# Reading a nanobody interface, mutation by mutation

The starting design is a 120-residue nanobody that rests its three CDR loops and part of its framework against helices and loops of an Alkalibacillus nucleotidyltransferase. All structures and outcomes here are computed rather than measured, so real binding may differ.

Target sequence, possibly one domain of the protein: MDSSKELRWKQRFDTFEQSFLMLAQYSEEIFEDDLEKAGFIHMFEVALEHGLNTIIDYLDAKNGVEVSSHRQAIKESAQYEFIANEQDWMKALNRQNLTHYIHTKKVIEQLVVDIQGQYYEQLKHFYVTLKEEKAS

Starting binder: EVQLVESGGGLVQPGGSLTLSCAASGSTSNINFMAWYRQAPGKKRELVAGILADGETIYMDSVKGRFTISRDNAKNSVYLQMNSLRAEDTAVYYCAALVEIPFDSNKLYWGQGTLVTVSS

Computed backbone of the complex, before any changes:
């Protein structure tokens, strides 16, 4: 195991942690206006991006696996404990940018619901599992 | 680079049917979302139907039950079956593909459009 690669994923994880804890403050919040919903979706996009980048560096550090995309990173990491549900990670990836191209109220509201539910649960599990590993 | 070529537009009577086709070529391995948008004169371009790589579909409310989007991932093609066409469906229809760029923002590619006219 390359010690510089081990440090790299841990530093990526620290960046993820900052964005995840900000997102977590609103995981049960009820949003009433579109500005709040857009801000929450953005917090999710930032946390997901940092989580995926952490996975990329983790795979490189542990197995020397170099992935060419976030999608491949999810596929290659599906066997690890920190990925509780590969399908939920894939759905999150596929939907994170849809609001940039689809601005219907229904799509935005459903994304907020899904973030507060299944996607947050995946990020929380990822956070807890890797936080424990980083401390060992 | 992705290129999108639409076909199947034309003139049709109210109540009629058309099938739109869109073939993607070029760097197509990372297309995660394909869609049909339309733009009527004087209106903004709007999503009609979309389909994700996993097969999940999205429809605007006014076309649900009348339009069906489908995707052939092997051919990198998307199709829009339009039934029970109405005058308000008259528009230029655009194929769009959302391409995942490795470690960068996704990019949306557009076709040139195909005209659908619903008129008696």
């Amino acid at each position: 195991m390359d010690s510089s690669k081990e440090l790299r994923w841990k530093q990526r994880f620290d960046t993820f942690e900052q964005s995840f804890l900000m997102l977590a403050q609103y995981s049960e919040e009820i949003f009433e206006d579109d500005l709040e919903k857009a801000g929450f979706i953005h917090m999710f996009e930032v946390a997901l991006e940092h989580g995926l980048n952490t996975i990329i560096d983790y795979l490189d550090a542990k197995n020397g696996v170099e992935v060419s995309s976030h999608r491949q990173a999810i596929k290659e990491s599906a066997q690890y404990e920190f990925i509780a549900n590969e399908q939920d990670w894939m759905k999150a990836l596929n939907r994170q940018n849809l609001t940039h191209y689809i601005h219907t109220k229904k799509v935005i509201e459903q994304l907020v619901v899904d973030i507060q539910g299944q996607y947050y649960e995946q990020l929380k599990h990822f956070y807890v599992t890797l936080k424990e590993e980083k401390a060992s | 680079e992705v290129q999108l070529v639409e076909s199947g537009g034309g003139l049709v009577q109210p109540g009629g049917s058309l099938t739109l086709s869109c073939a993607a070529s070029g760097s197509t391995s990372n297309i995660n979302f394909m869609a049909w948008y339309r733009q009527a004169p004087g209106k903004k371009r709007e999503l009609v139907a979309g389909i994700l790589a996993d097969g999940e579909t999205i429809y605007m409310d006014s076309v649900k039950g009348r339009f069906t989007i489908s995707r052939d991932n092997a051919k990198n093609s998307v199709y829009l079956q339009m039934n029970s066409l109405r005058a308000e469906d008259t528009a230029v229809y655009y194929c769009a593909a959302l391409v995942e760029i490795p470690f960068d923002s996704n990019k949306l590619y557009w076709g040139q459009g195909t005209l659908v006219t619903v008129s008696s």

Numbering runs sequentially along each chain, not by an antibody scheme. Binder D54 and E56 form salt bridges with target R95, and binder E100 forms one with target R71. Binder F33 and L47 cover target I102, while binder Y37, L98 and L108 gather around target Y101. Binder F103 lies against target I56, V67 and S68. This design is the first running best, and each candidate is made from the running best and compared with it.

## 1. D104G

If D104G is made, would you expect a stronger or weaker binder? Weaker, in the prediction. Binder D104, in CDR3, has no steady target partner, yet with glycine the nanobody cannot be placed reliably. Contacts do not explain this, though glycine may loosen the loop.

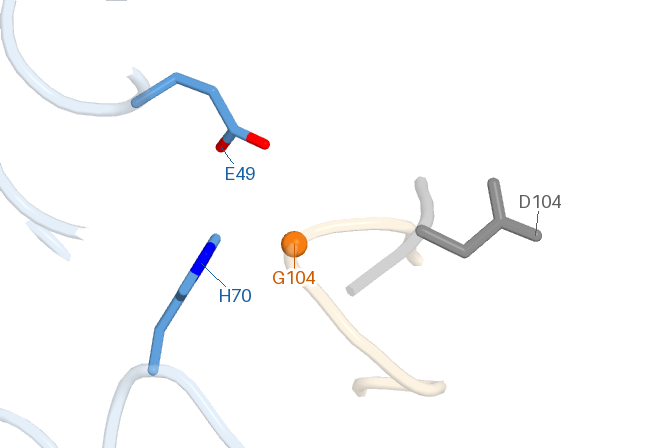
D104G near target E49 and H70, with the old side chain gray, the new residue orange and target residues blue. Here and below, any dashes link polar atoms that lie close in one sampled model; only those that persist from model to model count as bonds in the text.

## 2. E56R

Is predicted binding better after E56R, or not? It is worse. Binder E56, in CDR2, pairs with target R95, and the arginine variant has no dependable pose. Reversing the charge probably turns attraction into repulsion.

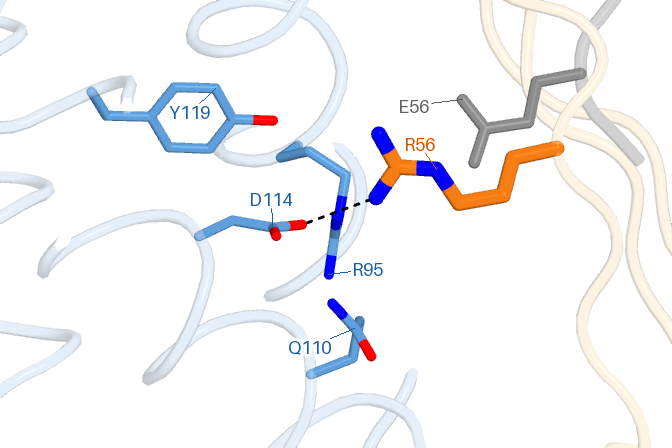
E56R with target R95, Q110, D114 and Y119.

## 3. E56D+L98I

Gain, loss or no change from E56D+L98I? A large predicted gain, making this the running best. Binder D56 keeps the salt bridge to target R95, and binder I98, in CDR3, touches target Y101 as leucine did. Elsewhere, binder N32 gains a hydrogen bond to target R71, and binder L52 settles against R95. These conservative changes may improve the seating, but neither can be credited alone.

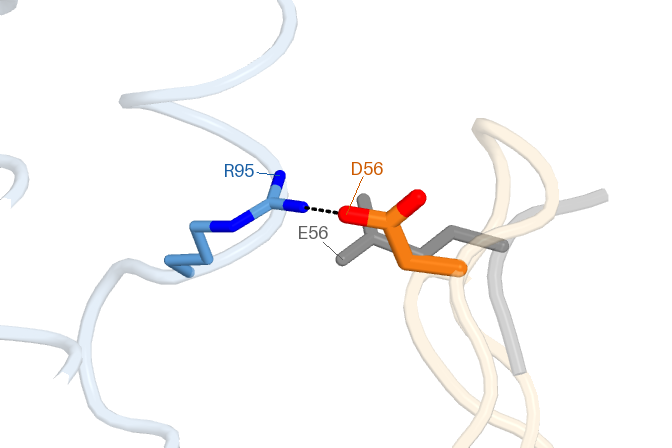
E56D beside target R95.

## 4. D54E

Would you call the binder stronger or weaker with D54E? Stronger, as modelled, and it becomes the running best. This CDR2 residue keeps its hydrogen bond to target N94 and its salt bridge to R95, and now also touches K91. Glutamate's extra methylene seems to add reach while preserving the charge.

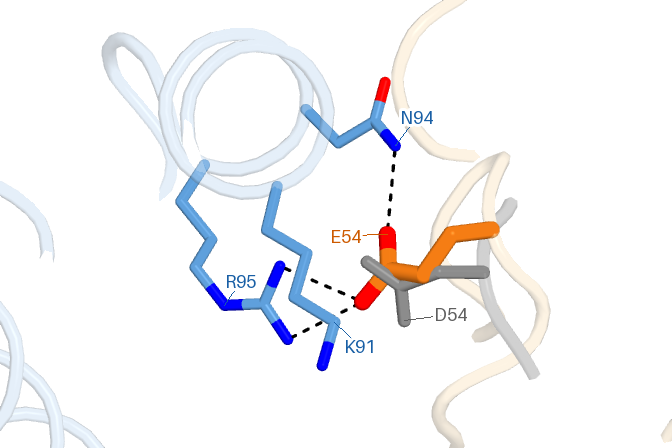
D54E with target K91, N94 and R95.

## 5. F103I

Does F103I improve binding, or not? It is predicted to make it far worse. In the running best, F103 of CDR3 rests on target R12, N53 and I56, whereas isoleucine only grazes S68. The binder shifts, gaining salt bridges from its D61 and E100 to target K106 and R71, but losing the hydrogen bond from its Y37 to the target Y101 backbone. The broad aromatic ring may anchor the loop.

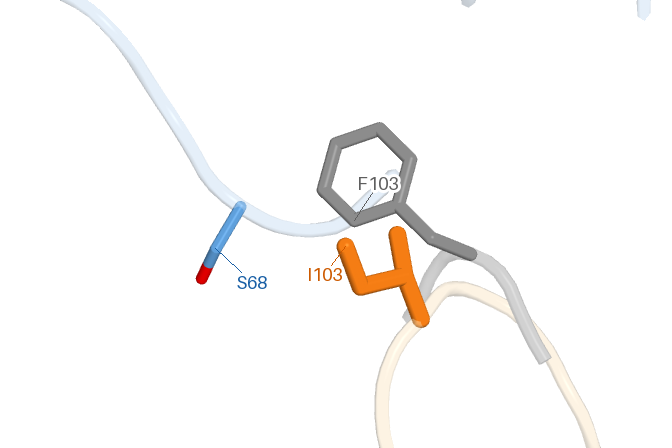
F103I near target S68, with the old binder laid onto the new pose.

## 6. F33V+D56R

Is F33V+D56R a gain, a loss or neither? A large computed loss. Binder F33, in CDR1, covers target L98 and I102, and binder D56 pairs with target R95. With both replaced, no trustworthy pose emerges. Reduced hydrophobic cover and charge repulsion are both plausible, and their shares cannot be separated.

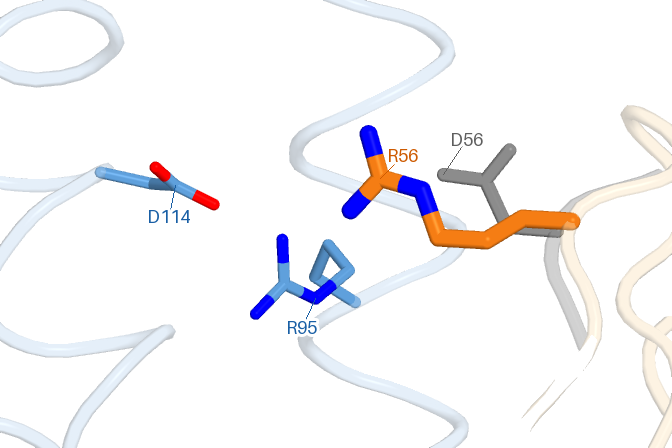
D56R with target R95 and D114.

## 7. E100L

If E100L is made, is the result a stronger or weaker binder? Much weaker, by prediction. Binder E100, in CDR3, only brushes target H70 and L93 in the running best, while leucine sits against L93 and Q96. The closer packing does not explain the loss. An acid may simply suit the polar surroundings of target H70 and R71 better.

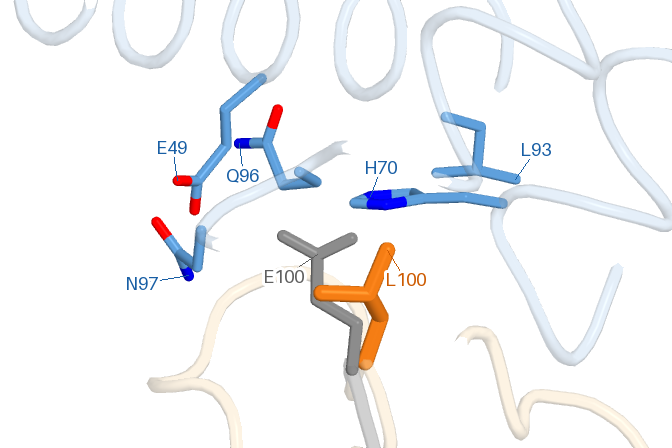
E100L among target E49, H70, L93, Q96 and N97.

## 8. E100I

Is binding better after E100I? No, it is predicted to be worse. Glutamate's light contacts with target H70 and L93 give way to light ones with H70 and Q96. A second hydrophobic shape falling behind suggests that charge or polarity matters here.

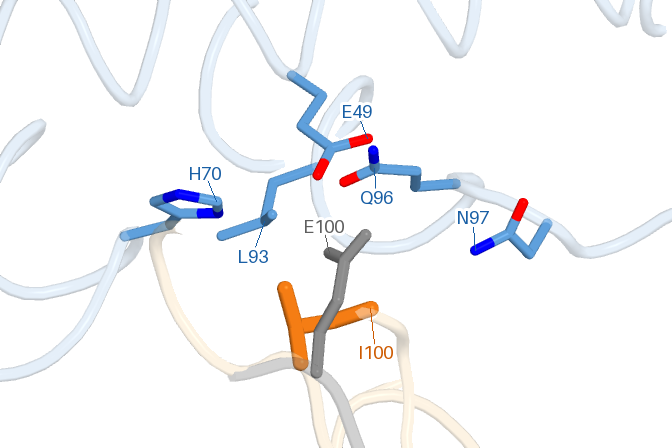
E100I with target H70, L93 and Q96.

## 9. D56Y+E100S

Gain, loss or no change from D56Y+E100S? A large predicted loss. The binder gives up both an acid paired with target R95 and one skimming H70 and L93, and its placement becomes uncertain. Lost negative charge is a likely cause, though neither mutation is tested alone.

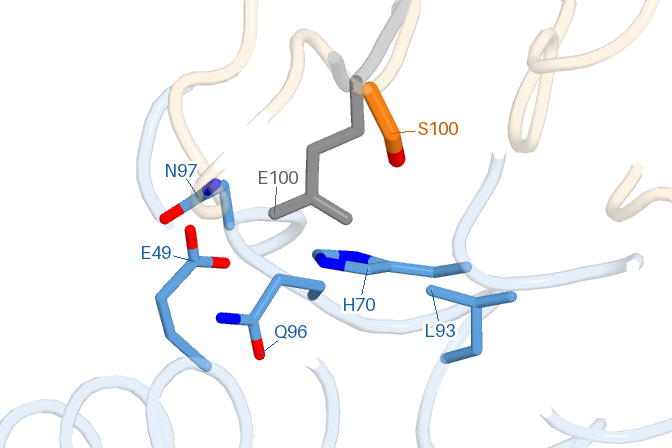
E100S laid onto the earlier pose, near target H70, L93 and Q96.

## 10. P102Y

Would P102Y give a stronger or weaker binder? Far weaker, as computed. Binder P102, in CDR3, nestles against target I56, S69 and H70, and the tyrosine variant finds no convincing pose. Proline restricts the backbone, so replacing it may cost the loop its shape as well as a snug fit.

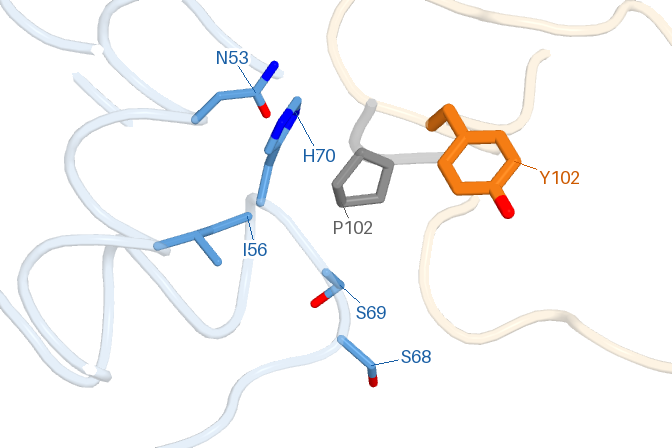
P102Y laid onto the earlier pose, near target I56, S69 and H70.

## 11. P102N

Is binding better with P102N, or not? It is predicted to be far worse. Proline's fit against target I56, S69 and H70 again gives way to an uncertain placement. Asparagine is much smaller than tyrosine, so bulk alone cannot explain both results, which points toward proline's compact, rigid ring.

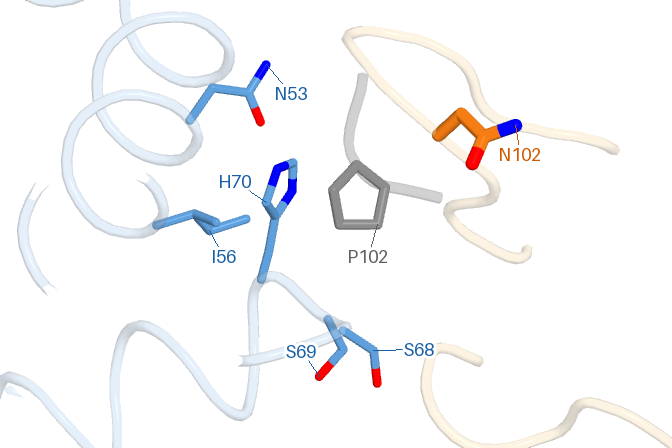
P102N laid onto the earlier pose, with target N53, I56, S68, S69 and H70.

## 12. E54S

Does E54S bring a gain, a loss or no change? A large modelled loss. Binder E54 engages target K91, N94 and R95, while serine leaves the complex without a reliable arrangement. Short and neutral, serine cannot form the salt bridge and probably lacks the reach for the other contacts.

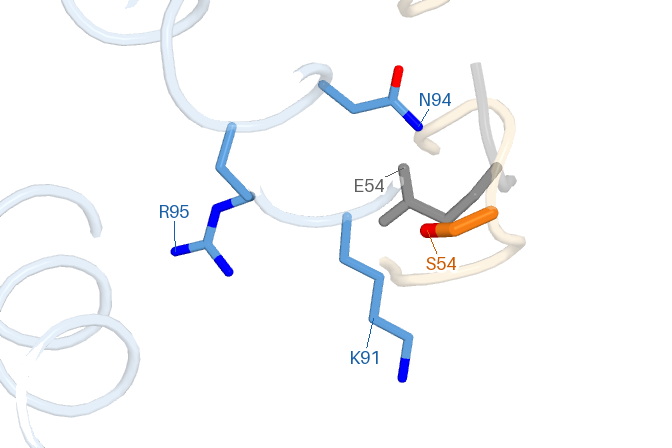
E54S beside target K91, N94 and R95.

## 13. L52I

With L52I, would you expect stronger or weaker binding? Much weaker, the prediction says. Binder L52, in CDR2, lies against target N94 and R95, and the isoleucine variant cannot be positioned with confidence. The two residues are the same size, so isoleucine's branch next to the backbone may be what fits poorly.

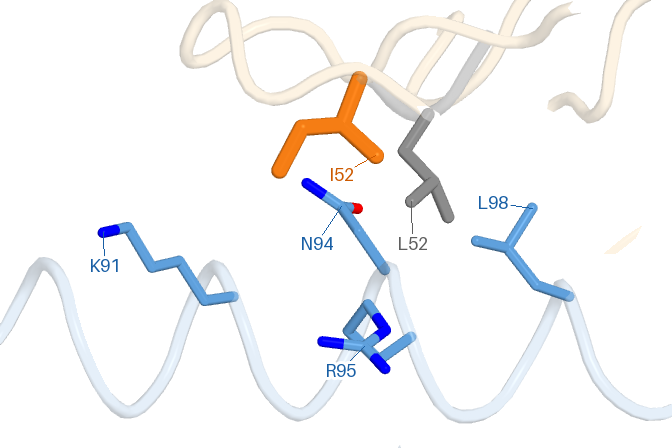
L52I with target K91, N94, R95 and L98.

## 14. E54R

Does binding improve after E54R? No, it is computed to be far worse. Glutamate's contacts with target K91, N94 and R95 are replaced by no dependable pose. Arginine brings a positive charge toward two basic residues, and together with the aspartate and serine results, this suggests the site needs an acid.

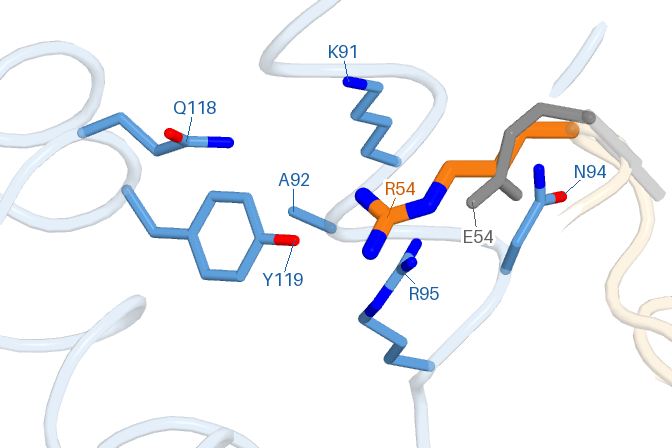
E54R laid onto the earlier pose, near target K91, N94 and R95.

## 15. N106W

Gain, loss or no change from N106W? A large predicted loss. Binder N106, in CDR3, touches target N97, and with tryptophan the binder's position is unresolved. This spot may suit the shape and polarity of a small amide, which a bulky indole cannot mimic.

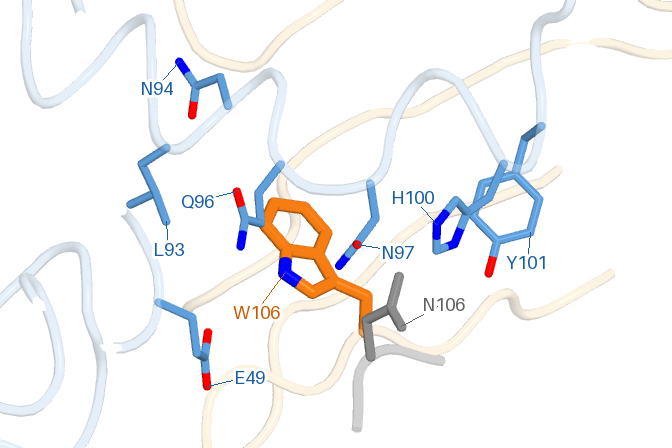
N106W laid onto the earlier pose, near target Q96, N97 and Y101.

## 16. A53S

If A53S is made, is the binder stronger or weaker? Weaker, as modelled. Binder A53, in CDR2, lightly touches target R71 and N94, and serine adds a hydrogen bond to N94. Binder E100 also gains a salt bridge to R71, but binder L52 and N106 lose their packing against target R95 and N97, respectively. The new bonds may not repay those losses.

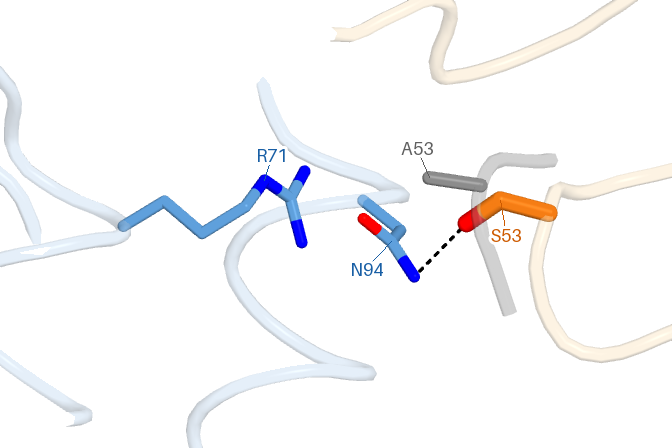
A53S beside target R71 and N94.

## 17. N106T

Is binding better after N106T, or not? It is worse in the prediction. Threonine keeps the contact with target N97 and adds packing and hydrogen bonds to target Y101. The pose shifts, however. Binder D61 and E100 gain salt bridges, while binder Y37 loses its bond to Y101, and binder N32 and L52 lose their packing against target N94. Asparagine may better suit the seating of the whole interface.

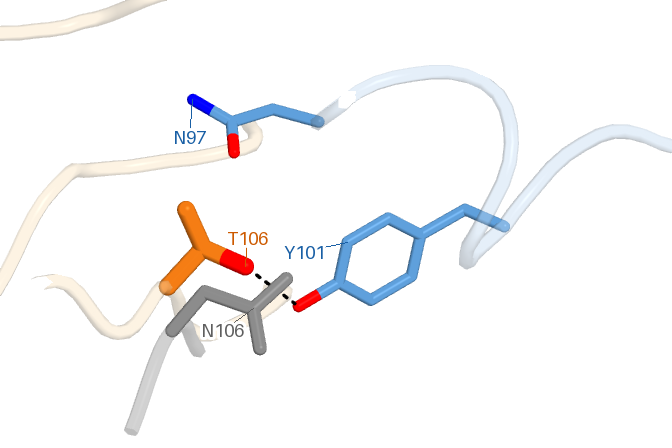
N106T with target N97 and Y101, the old binder laid onto the new pose.

## 18. L52F

Is L52F a gain, a loss or no change? A predicted gain, and it becomes the running best. Phenylalanine keeps leucine's contacts with target N94 and R95 and extends to target L98. Binder F103 picks up target S68, and binder N106 trades its packing against target N97 for a backbone hydrogen bond to Y101. The flat ring probably covers this helix more fully.

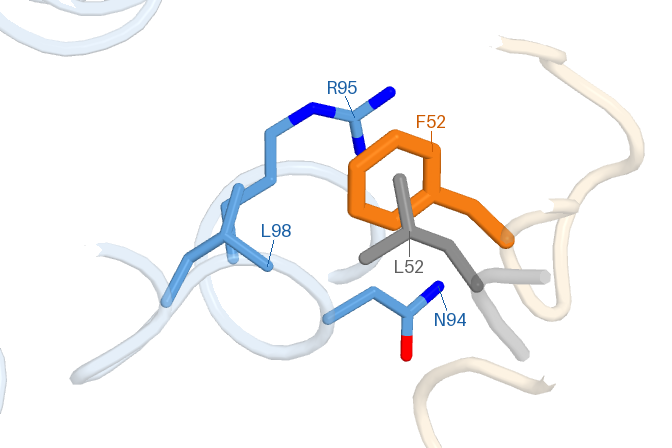
L52F with target N94, R95 and L98.

## The resulting design and what the target wants

The best design overall carries L52F+D54E+E56D+L98I. It is predicted to bind far better than the start, with a confidently modelled interface.

Final binder: EVQLVESGGGLVQPGGSLTLSCAASGSTSNINFMAWYRQAPGKKRELVAGIFAEGDTIYMDSVKGRFTISRDNAKNSVYLQMNSLRAEDTAVYYCAAIVEIPFDSNKLYWGQGTLVTVSS

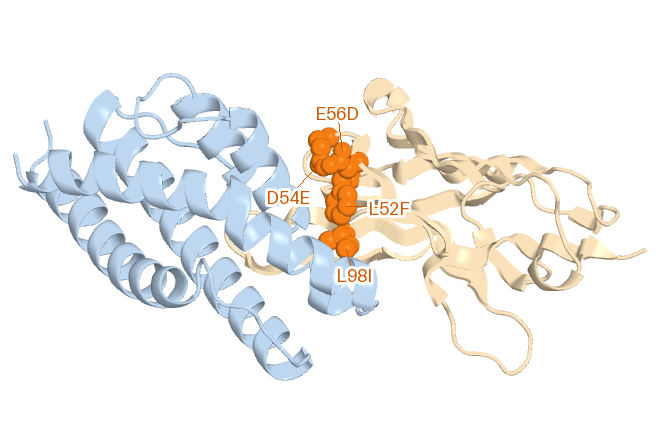
The whole final complex, with the target pale blue, the binder pale orange and side chains that differ from the start as orange spheres.

The predictions favor two acids facing target R95: glutamate at binder position 54 and aspartate at 56, the latter tested only together with isoleucine at 98. Beside them, they favor phenylalanine at 52, spanning target N94, R95 and L98. Binder F33 and L47 supply hydrophobic cover for target I102, binder Y37, I98 and L108 hold target Y101, and binder N32 hydrogen-bonds to target R71.

In the binder's CDR3, the predictions favor keeping acidic E100 and D104, rigid P102, aromatic F103 and the small amide of N106. They disfavor positive charge opposite target R95, isoleucine at binder position 52, serine at 53 and hydrophobic residues at 100. An added hydrogen bond is no assurance of better predicted binding when established contacts are lost elsewhere.